Scientist: The target is a CYTH domain-containing protein from Salipiger: MTDNPVEIERKFLVAELPSLDGVDSKKIRQGYVTVPSDSVQVRLRQKGKKFFITVKGKGKMMRSERESEIDAATFDRLWPATGDRCIAKTRWTGLLEDGRTFELDLFDDRDLRLVEVEFQSVEEAEAFVPPAWFGEDVTGNPSYSNNVLASGGVGVA

The starting design is an 84-residue minibinder: HNSRREVKRLALRLLAERLAKELRELYRRIRSGEAPPESDPRVRRYVRSARRYYESFVELREEYGGPRRPLERIRRFLERFRGV

A model of the two together, with the target as the first chain:
Amino acid sequence: MTDNPVEIERKFLVAELPSLDGVDSKKIRQGYVTVPSDSVQVRLRQKGKKFFITVKGKGKMMRSERESEIDAATFDRLWPATGDRCIAKTRWTGLLEDGRTFELDLFDDRDLRLVEVEFQSVEEAEAFVPPAWFGEDVTGNPSYSNNVLASGGVGVA
Amino acid sequence: HNSRREVKRLALRLLAERLAKELRELYRRIRSGEAPPESDPRVRRYVRSARRYYESFVELREEYGGPRRPLERIRRFLERFRGV
Repeated sequence: MTDNPVEIERKFLVAELPSLDGVDSKKIRQGYVTVPSDSVQVRLRQKGKKFFITVKGKGKMMRSERESEIDAATFDRLWPATGDRCIAKTRWTGLLEDGRTFELDLFDDRDLRLVEVEFQSVEEAEAFVPPAWFGEDVTGNPSYSNNVLASGGVGVA
Repeated sequence: HNSRREVKRLALRLLAERLAKELRELYRRIRSGEAPPESDPRVRRYVRSARRYYESFVELREEYGGPRRPLERIRRFLERFRGV
């Protein structure tokens, strides 16, 4: 049985790119088969060389997704079902100077750079002082959710 | 049009089968003492989440079709946790 911890995140725009030497990255493509008003969200996701079909259940409080790996041929055959409700980005996962993990998303399909940091408590999140290369705090701004971005949201040229 | 329905039916089949297997394994581990008991808050949280996904899978099947057996297995295992 997996633990279901509360995820505490802060999300920021990126003012200046850091050095990414030695930082792991994965290509991500994600497309939605369902529309935002559907109670159940079904989507296709690529994470690097692995491909998935995912479901996010009913309700706003259901944070975890359920997924099953599919092969590349299946993904490619089904991908057109997403139409233009998709995103493409490269995610870099690295460490800040204070040892915290960051996830930096560089979008391929728009002029948008986002960075996220996870915390073990609300107190740590509130005390966090962003490094200088972080920009505007957009935590909780729905315009920067994957669902909205896939629908042609912020940064689409 | 057909490809969206196909993706939704595939999602239902794969993920409902996976949830059914997870619930069976959880039940086995609880009975063997390898996992916390049904009264443990972590188990209860998981079962509540599983129940909400079950409801979602039922909705997917009602609208787009798909296999009945994985849903029946999920329902049967969830009933074993209902007494909480």

Where do they meet?

Colleague: Two binder helices lie across the target's strands. The first covers a hydrophobic patch formed by target Val33, Val42, Ile53 and Leu78. The second reaches target Val40, Val55 and the loop from Gly57 to Ser64. All structures and outcomes here come from computation, not experiment. Each variant is compared with the parent, the best design so far.

Scientist: Is binding enhanced by changing serine 3 to threonine, arginine 4 to glutamine, valine 7 to isoleucine and valine 43 to threonine?

Colleague: Binder Ser3 grazes target Ala81, Arg4 hydrogen-bonds to that residue's backbone, Val7 sits in the hydrophobic patch, and Val43 touches target Met1. Predicted binding is diminished. No reliable pose emerges, and no single change can be blamed.

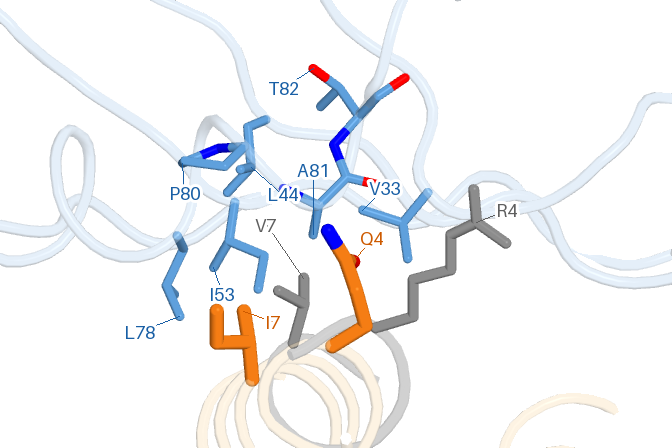
Valine 7 to isoleucine and arginine 4 to glutamine, overlaid on the parent's pose near target Val33 and Ala81, with old side chains gray, new ones orange and target residues blue. Throughout, dashed lines are the polar contacts of just the one model drawn; the description keeps to bonds found in a majority of the models.

Scientist: Would tyrosine 53 to phenylalanine hurt the binder's grip?

Colleague: This second-helix tyrosine rests against target Val55, Met62 and Arg66 and hydrogen-bonds to the backbone of target Gly57 and Ser64. Yes, binding should weaken, and the pose becomes uncertain. Phenylalanine keeps the ring but lacks the hydroxyl, suggesting those bonds matter.

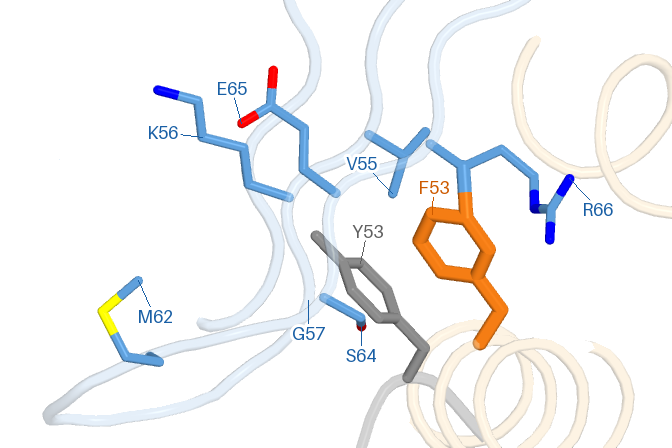
Tyrosine 53 to phenylalanine, beside target Val55, Gly57 and Ser64.

Scientist: Which way does affinity shift with asparagine 2 to leucine, leucine 15 to alanine, glutamate 22 to lysine and arginine 52 to glutamate?

Colleague: Binder Asn2 has no steady contact, Leu15 lies against the target strands around Val55 and Glu67, Glu22 pairs with target Arg66, and Arg52 touches target Met62. Predicted affinity rises, making this the parent. Leu2 now reaches target Leu78, Ala15 retains target Val55, Lys22 pairs with target Glu65, and Glu52 touches target Gly59. Added hydrophobic contact or reduced crowding may help, though neither is isolated.

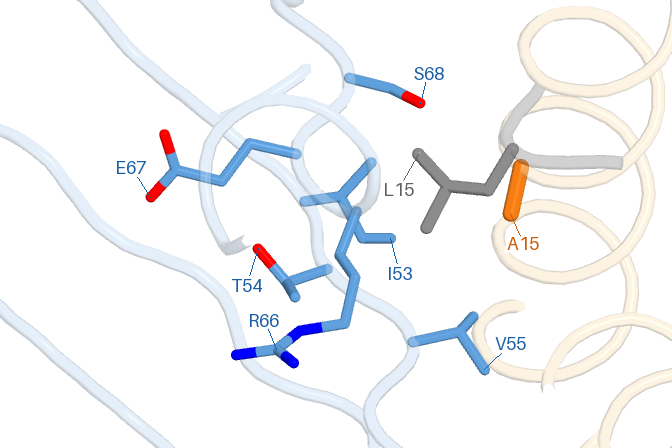
Leucine 15 to alanine, beside target Val55, Arg66 and Glu67.

Scientist: Does binding improve with valine 7 to isoleucine, alanine 11 to isoleucine, alanine 15 to arginine and serine 56 to arginine?

Colleague: Binder Val7 and Ala11 face the hydrophobic patch, Ala15 meets target Val55, and Ser56 bonds to target Lys58's backbone. No, predicted binding falls sharply, with no dependable pose. Every replacement is larger, so crowding is plausible.

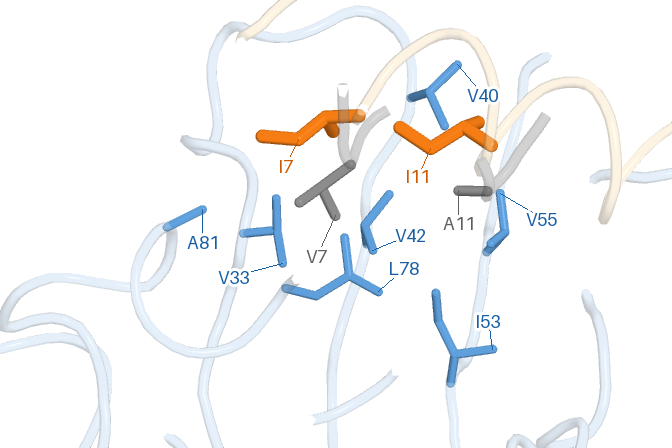
Valine 7 and alanine 11 each to isoleucine, near target Val33, Val42 and Ile53.

Scientist: Would leucine 14 to valine loosen the grip?

Colleague: This first-helix leucine only brushes target Ile53, Ser68 and Ile70. Yes, binding is expected to weaken greatly, and the binder cannot be confidently placed. Such light contacts don't explain that; valine's poorer fit in helices might.

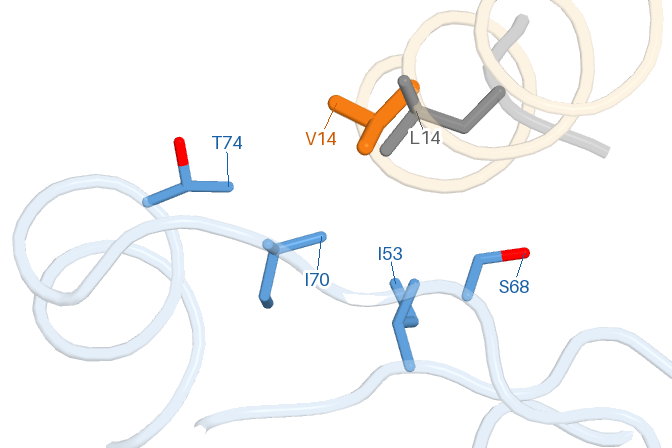
Leucine 14 to valine, near target Ile53, Ser68 and Ile70.

Scientist: Where does affinity go with histidine 1 to glycine, arginine 4 to lysine, valine 7 to isoleucine and tyrosine 46 to histidine?

Colleague: Binder His1 skims target Arg77 and Pro80, Arg4 and Val7 both touch target Val33, and Tyr46 hydrogen-bonds to target Glu65. Computed affinity drops steeply, leaving the pose unresolved. Isoleucine 7 recurs in losing variants, but never alone, so it is only a suspect.

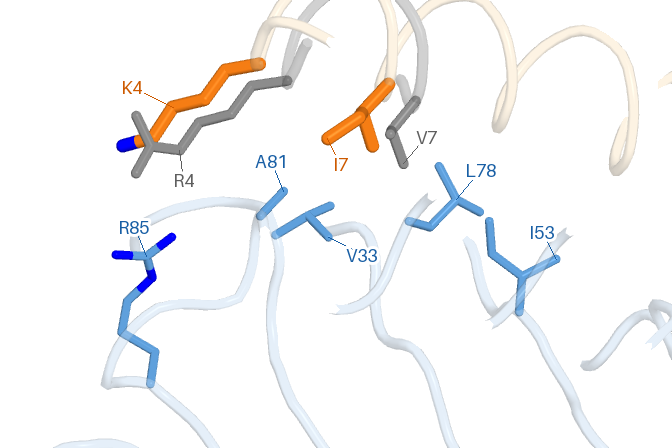
Valine 7 to isoleucine and arginine 4 to lysine, near target Val33, Leu78 and Ala81.

Scientist: Is binding enhanced by alanine 11 to lysine with arginine 18 to proline?

Colleague: Binder Ala11 nestles against target Val42 and Ile53, while Arg18 bonds to the target backbone at Ser64 and Glu67. No, modelled binding is greatly diminished, without a trustworthy pose. Lysine may bury a charge among hydrophobic groups, and proline may disrupt the first helix.

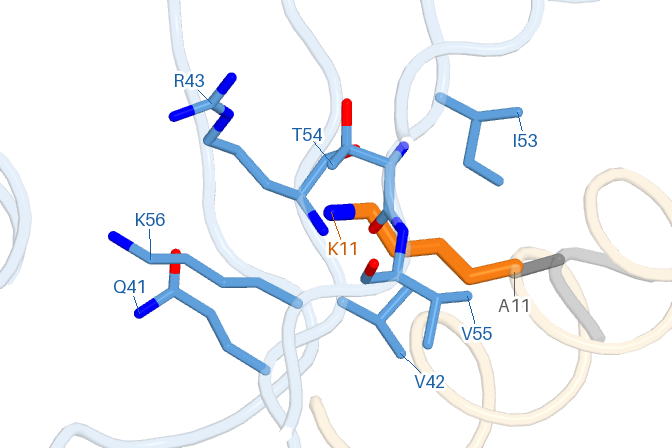
Alanine 11 to lysine, overlaid on the parent's pose near target Val42 and Ile53.

Scientist: Would arginine 4 to valine with lysine 8 to arginine hurt?

Colleague: Binder Arg4 bonds to target Ala81's backbone, and Lys8 lies along target Val33, Thr34 and Val42. Yes, predicted binding weakens severely, and no clear arrangement appears. Valine's side chain cannot hydrogen-bond, and arginine's broad charged tip may suit the patch poorly. Either could be responsible.

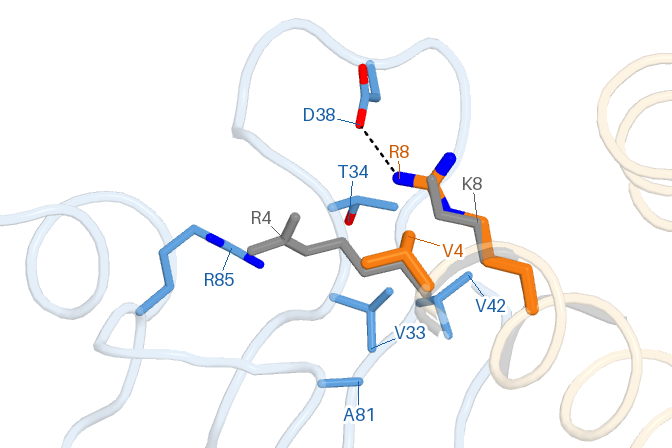
Lysine 8 to arginine and arginine 4 to valine, near target Val33, Val42 and Ala81.

Scientist: Predict the direction for glutamate 52 to glutamine with tyrosine 53 to serine.

Colleague: Binder Glu52 touches target Gly59; Tyr53 bonds to target Val55's backbone and leans on target Met61 and Arg66. Expected affinity goes far downward, with the placement in doubt. Serine has a hydroxyl but probably lacks the reach and surface to replace tyrosine, though the neighboring change could contribute.

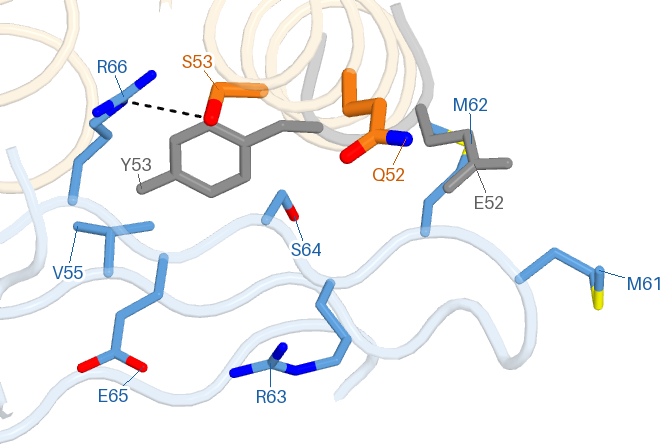
Tyrosine 53 to serine and glutamate 52 to glutamine, near target Val55, Met61 and Arg66.

Scientist: Does binding benefit from arginine 4 to isoleucine, proline 36 to valine, arginine 42 to histidine and tyrosine 53 to alanine?

Colleague: Binder Arg4 and Tyr53 both hydrogen-bond to the target backbone, whereas Pro36, in a loop, and Arg42 make no lasting contact. No, predicted binding is much poorer, and the pose is unreliable. Losing the tyrosine fits the earlier results, although its share cannot be separated.

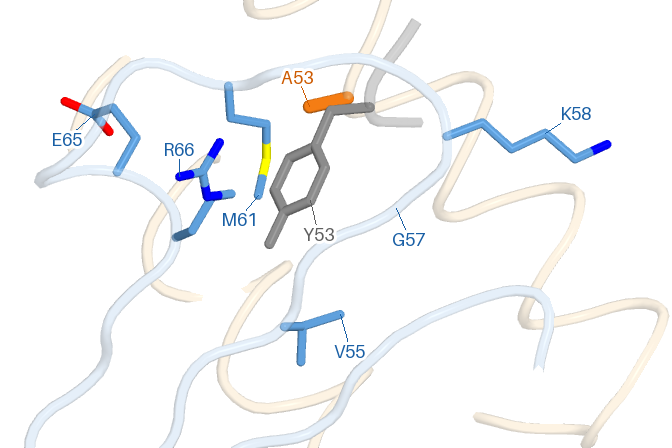
Tyrosine 53 to alanine, near target Val55, Met61 and Arg66.

Scientist: Would lysine 8 to isoleucine weaken the grip?

Colleague: That first-helix lysine contacts target Val33, Thr34 and Val42. No, predicted binding improves, and this becomes the parent. Ile8 sits against both target valines, and binder Ser49 gains a bond to target Lys60's backbone, though Arg4 loses its bond to target Ala81. An uncharged, hydrophobic side chain probably matches this patch better.

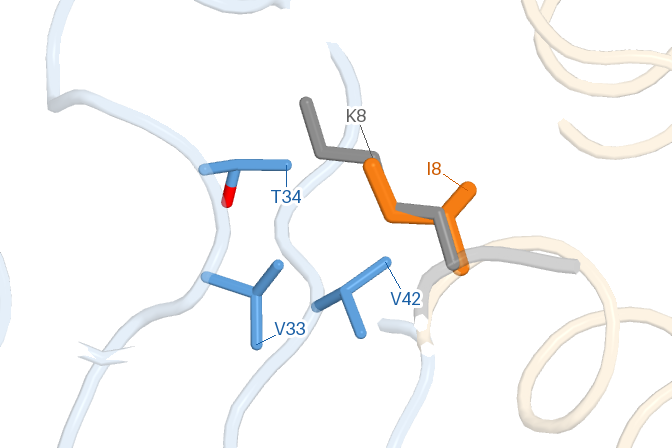
Lysine 8 to isoleucine, beside target Val33, Thr34 and Val42.

Scientist: Which way does tyrosine 46 to lysine move affinity?

Colleague: In this parent, that second-helix tyrosine only grazes target Glu65. Predicted affinity is about unchanged, so the parent stays. Lys46 finds no steady partner, and binder Lys22 loses its salt bridge to target Glu65. A nearby opposite charge apparently doesn't guarantee pairing.

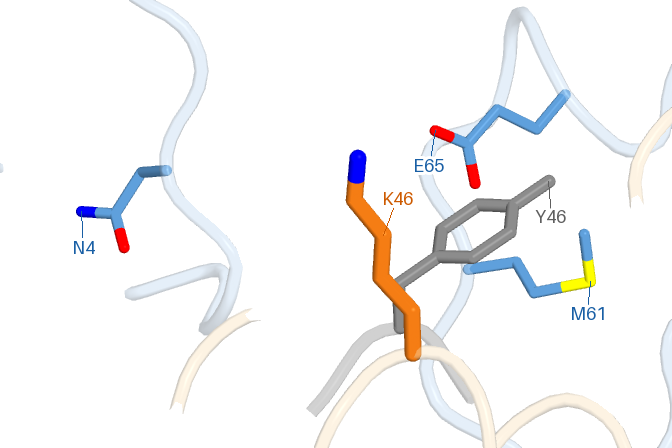
Tyrosine 46 to lysine, near target Met61 and Glu65.

Scientist: Is binding enhanced by tyrosine 46 to phenylalanine?

Colleague: Starting from the same light contact with target Glu65, modelled binding is essentially unaltered, and the tyrosine is kept. Phe46 also just brushes that glutamate. Together, these variants suggest that neither hydroxyl nor ring contributes much here.

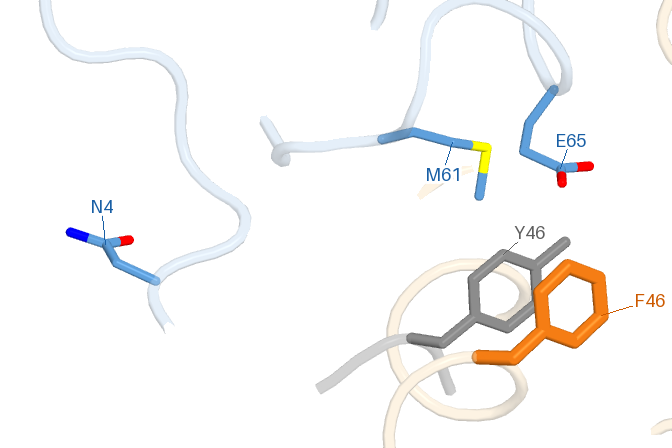
Tyrosine 46 to phenylalanine, near target Met61 and Glu65.

Scientist: Would phenylalanine 57 to leucine hurt binding?

Colleague: This second-helix ring rests on target Val55. No, binding is predicted to improve, and the change is carried forward. Leu57 keeps that contact, and binder Ser56 now meets target Gly57, although Ser49 loses its bond to target Lys60. The smaller side chain may let the helix settle more comfortably.

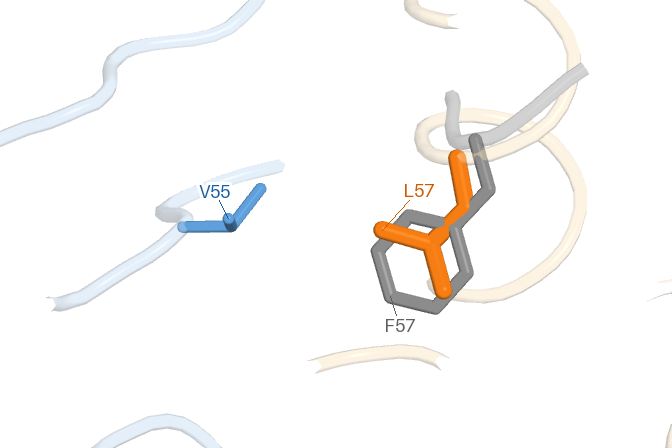
Phenylalanine 57 to leucine, beside target Val55.

Scientist: How does arginine 18 to asparagine shift affinity?

Colleague: The arginine bonds to the target backbone at Ser64, Glu65 and Glu67. Computed affinity stays about level, so Arg18 remains. Asn18 keeps the bond to target Glu65, while binder Ala50 gains contact with target Met61, perhaps offsetting the lost bonds.

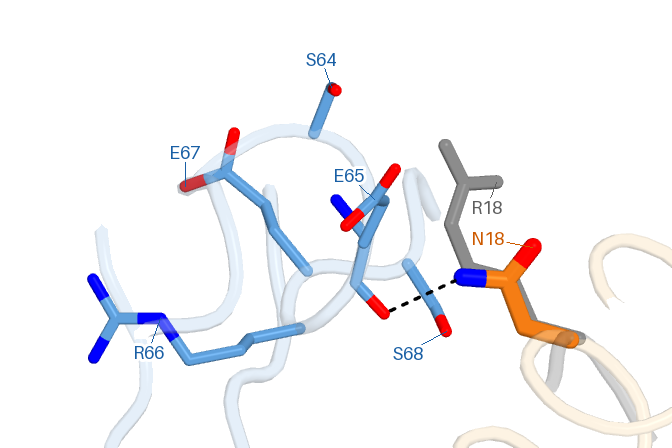
Arginine 18 to asparagine, beside target Ser64, Glu65 and Glu67.

Scientist: Is binding enhanced by lysine 22 to glutamate with glutamate 52 to glycine?

Colleague: Binder Lys22 pairs with target Glu65, and Glu52 touches target Lys58 and Gly59. Yes, predicted binding is enhanced, giving a new parent. Glu22 restores the starting salt bridge to target Arg66. Gly52 makes no steady contact, but binder Ser49 now bonds to target Met62's backbone. The charge pairing or extra room for the target loop could account for the gain.

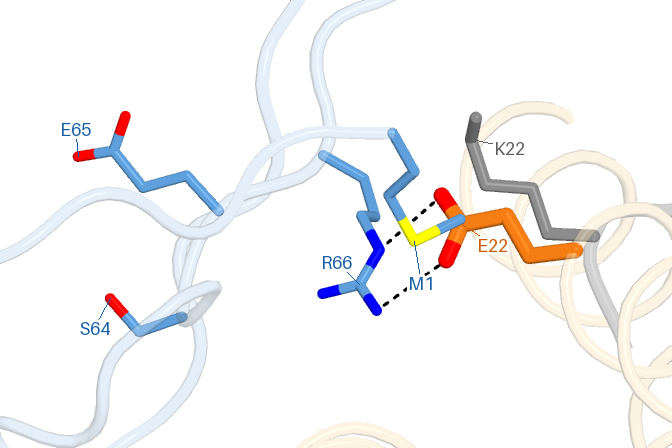
Lysine 22 to glutamate, near target Glu65 and Arg66.

Scientist: Would tyrosine 64 to lysine hurt the grip?

Colleague: This second-helix tyrosine touches target Asp38 and hydrogen-bonds to it. No, predicted binding holds steady, and the parent is retained. Lys64 forms a salt bridge with the same aspartate, apparently an even trade.

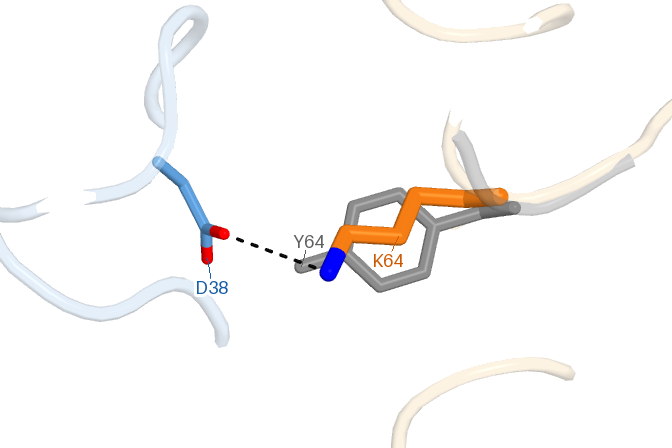
Tyrosine 64 to lysine, beside target Asp38.

Scientist: Which design comes out best overall?

Colleague: The one that differs from the start by Leu2, Ile8, Ala15, Gly52 and Leu57. It has a confidently modelled interface and far better predicted binding. Its sequence is: HLSRREVIRLALRLAAERLAKELRELYRRIRSGEAPPESDPRVRRYVRSARGYYESLVELREEYGGPRRPLERIRRFLERFRGV

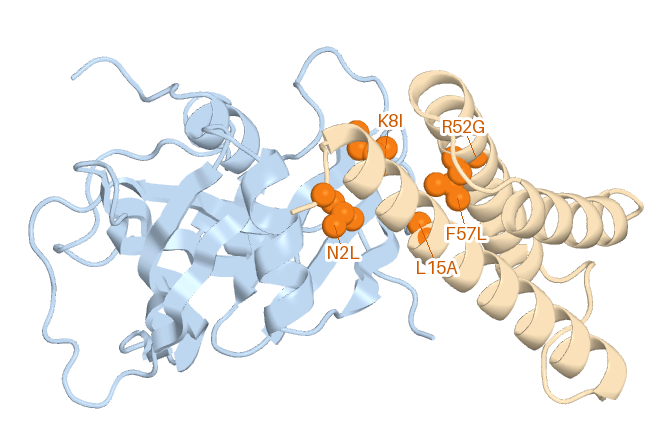
The final complex, with the target pale blue, the binder pale orange and side chains that differ from the start as orange spheres.

Scientist: So what does this target want from a binder?

Colleague: The predictions favor a hydrophobic face that fits closely against target Val33, Val42, Ile53, Val55 and Leu78. Binder Leu2, Val7, Ile8 and Leu10 supply it, with small alanines at 11 and 15 and Leu57 from the second helix. Single changes support isoleucine over lysine at 8, leucine over valine at 14 and leucine over phenylalanine at 57; the other choices rest on grouped changes or contacts alone.

They also favor tyrosine at binder position 53, with its ring against the target and its hydroxyl available to the backbone. Every variant replacing it fares worse, as does every one replacing binder Arg4, though that never changes alone. Around the edge, binder Glu22 pairs with target Arg66, while binder positions 18, 46 and 64 tolerate some substitution.

The predictions caution against bulk or charge at binder positions 7, 11 and 15, and against proline within the first helix, though those warnings all come from combined changes.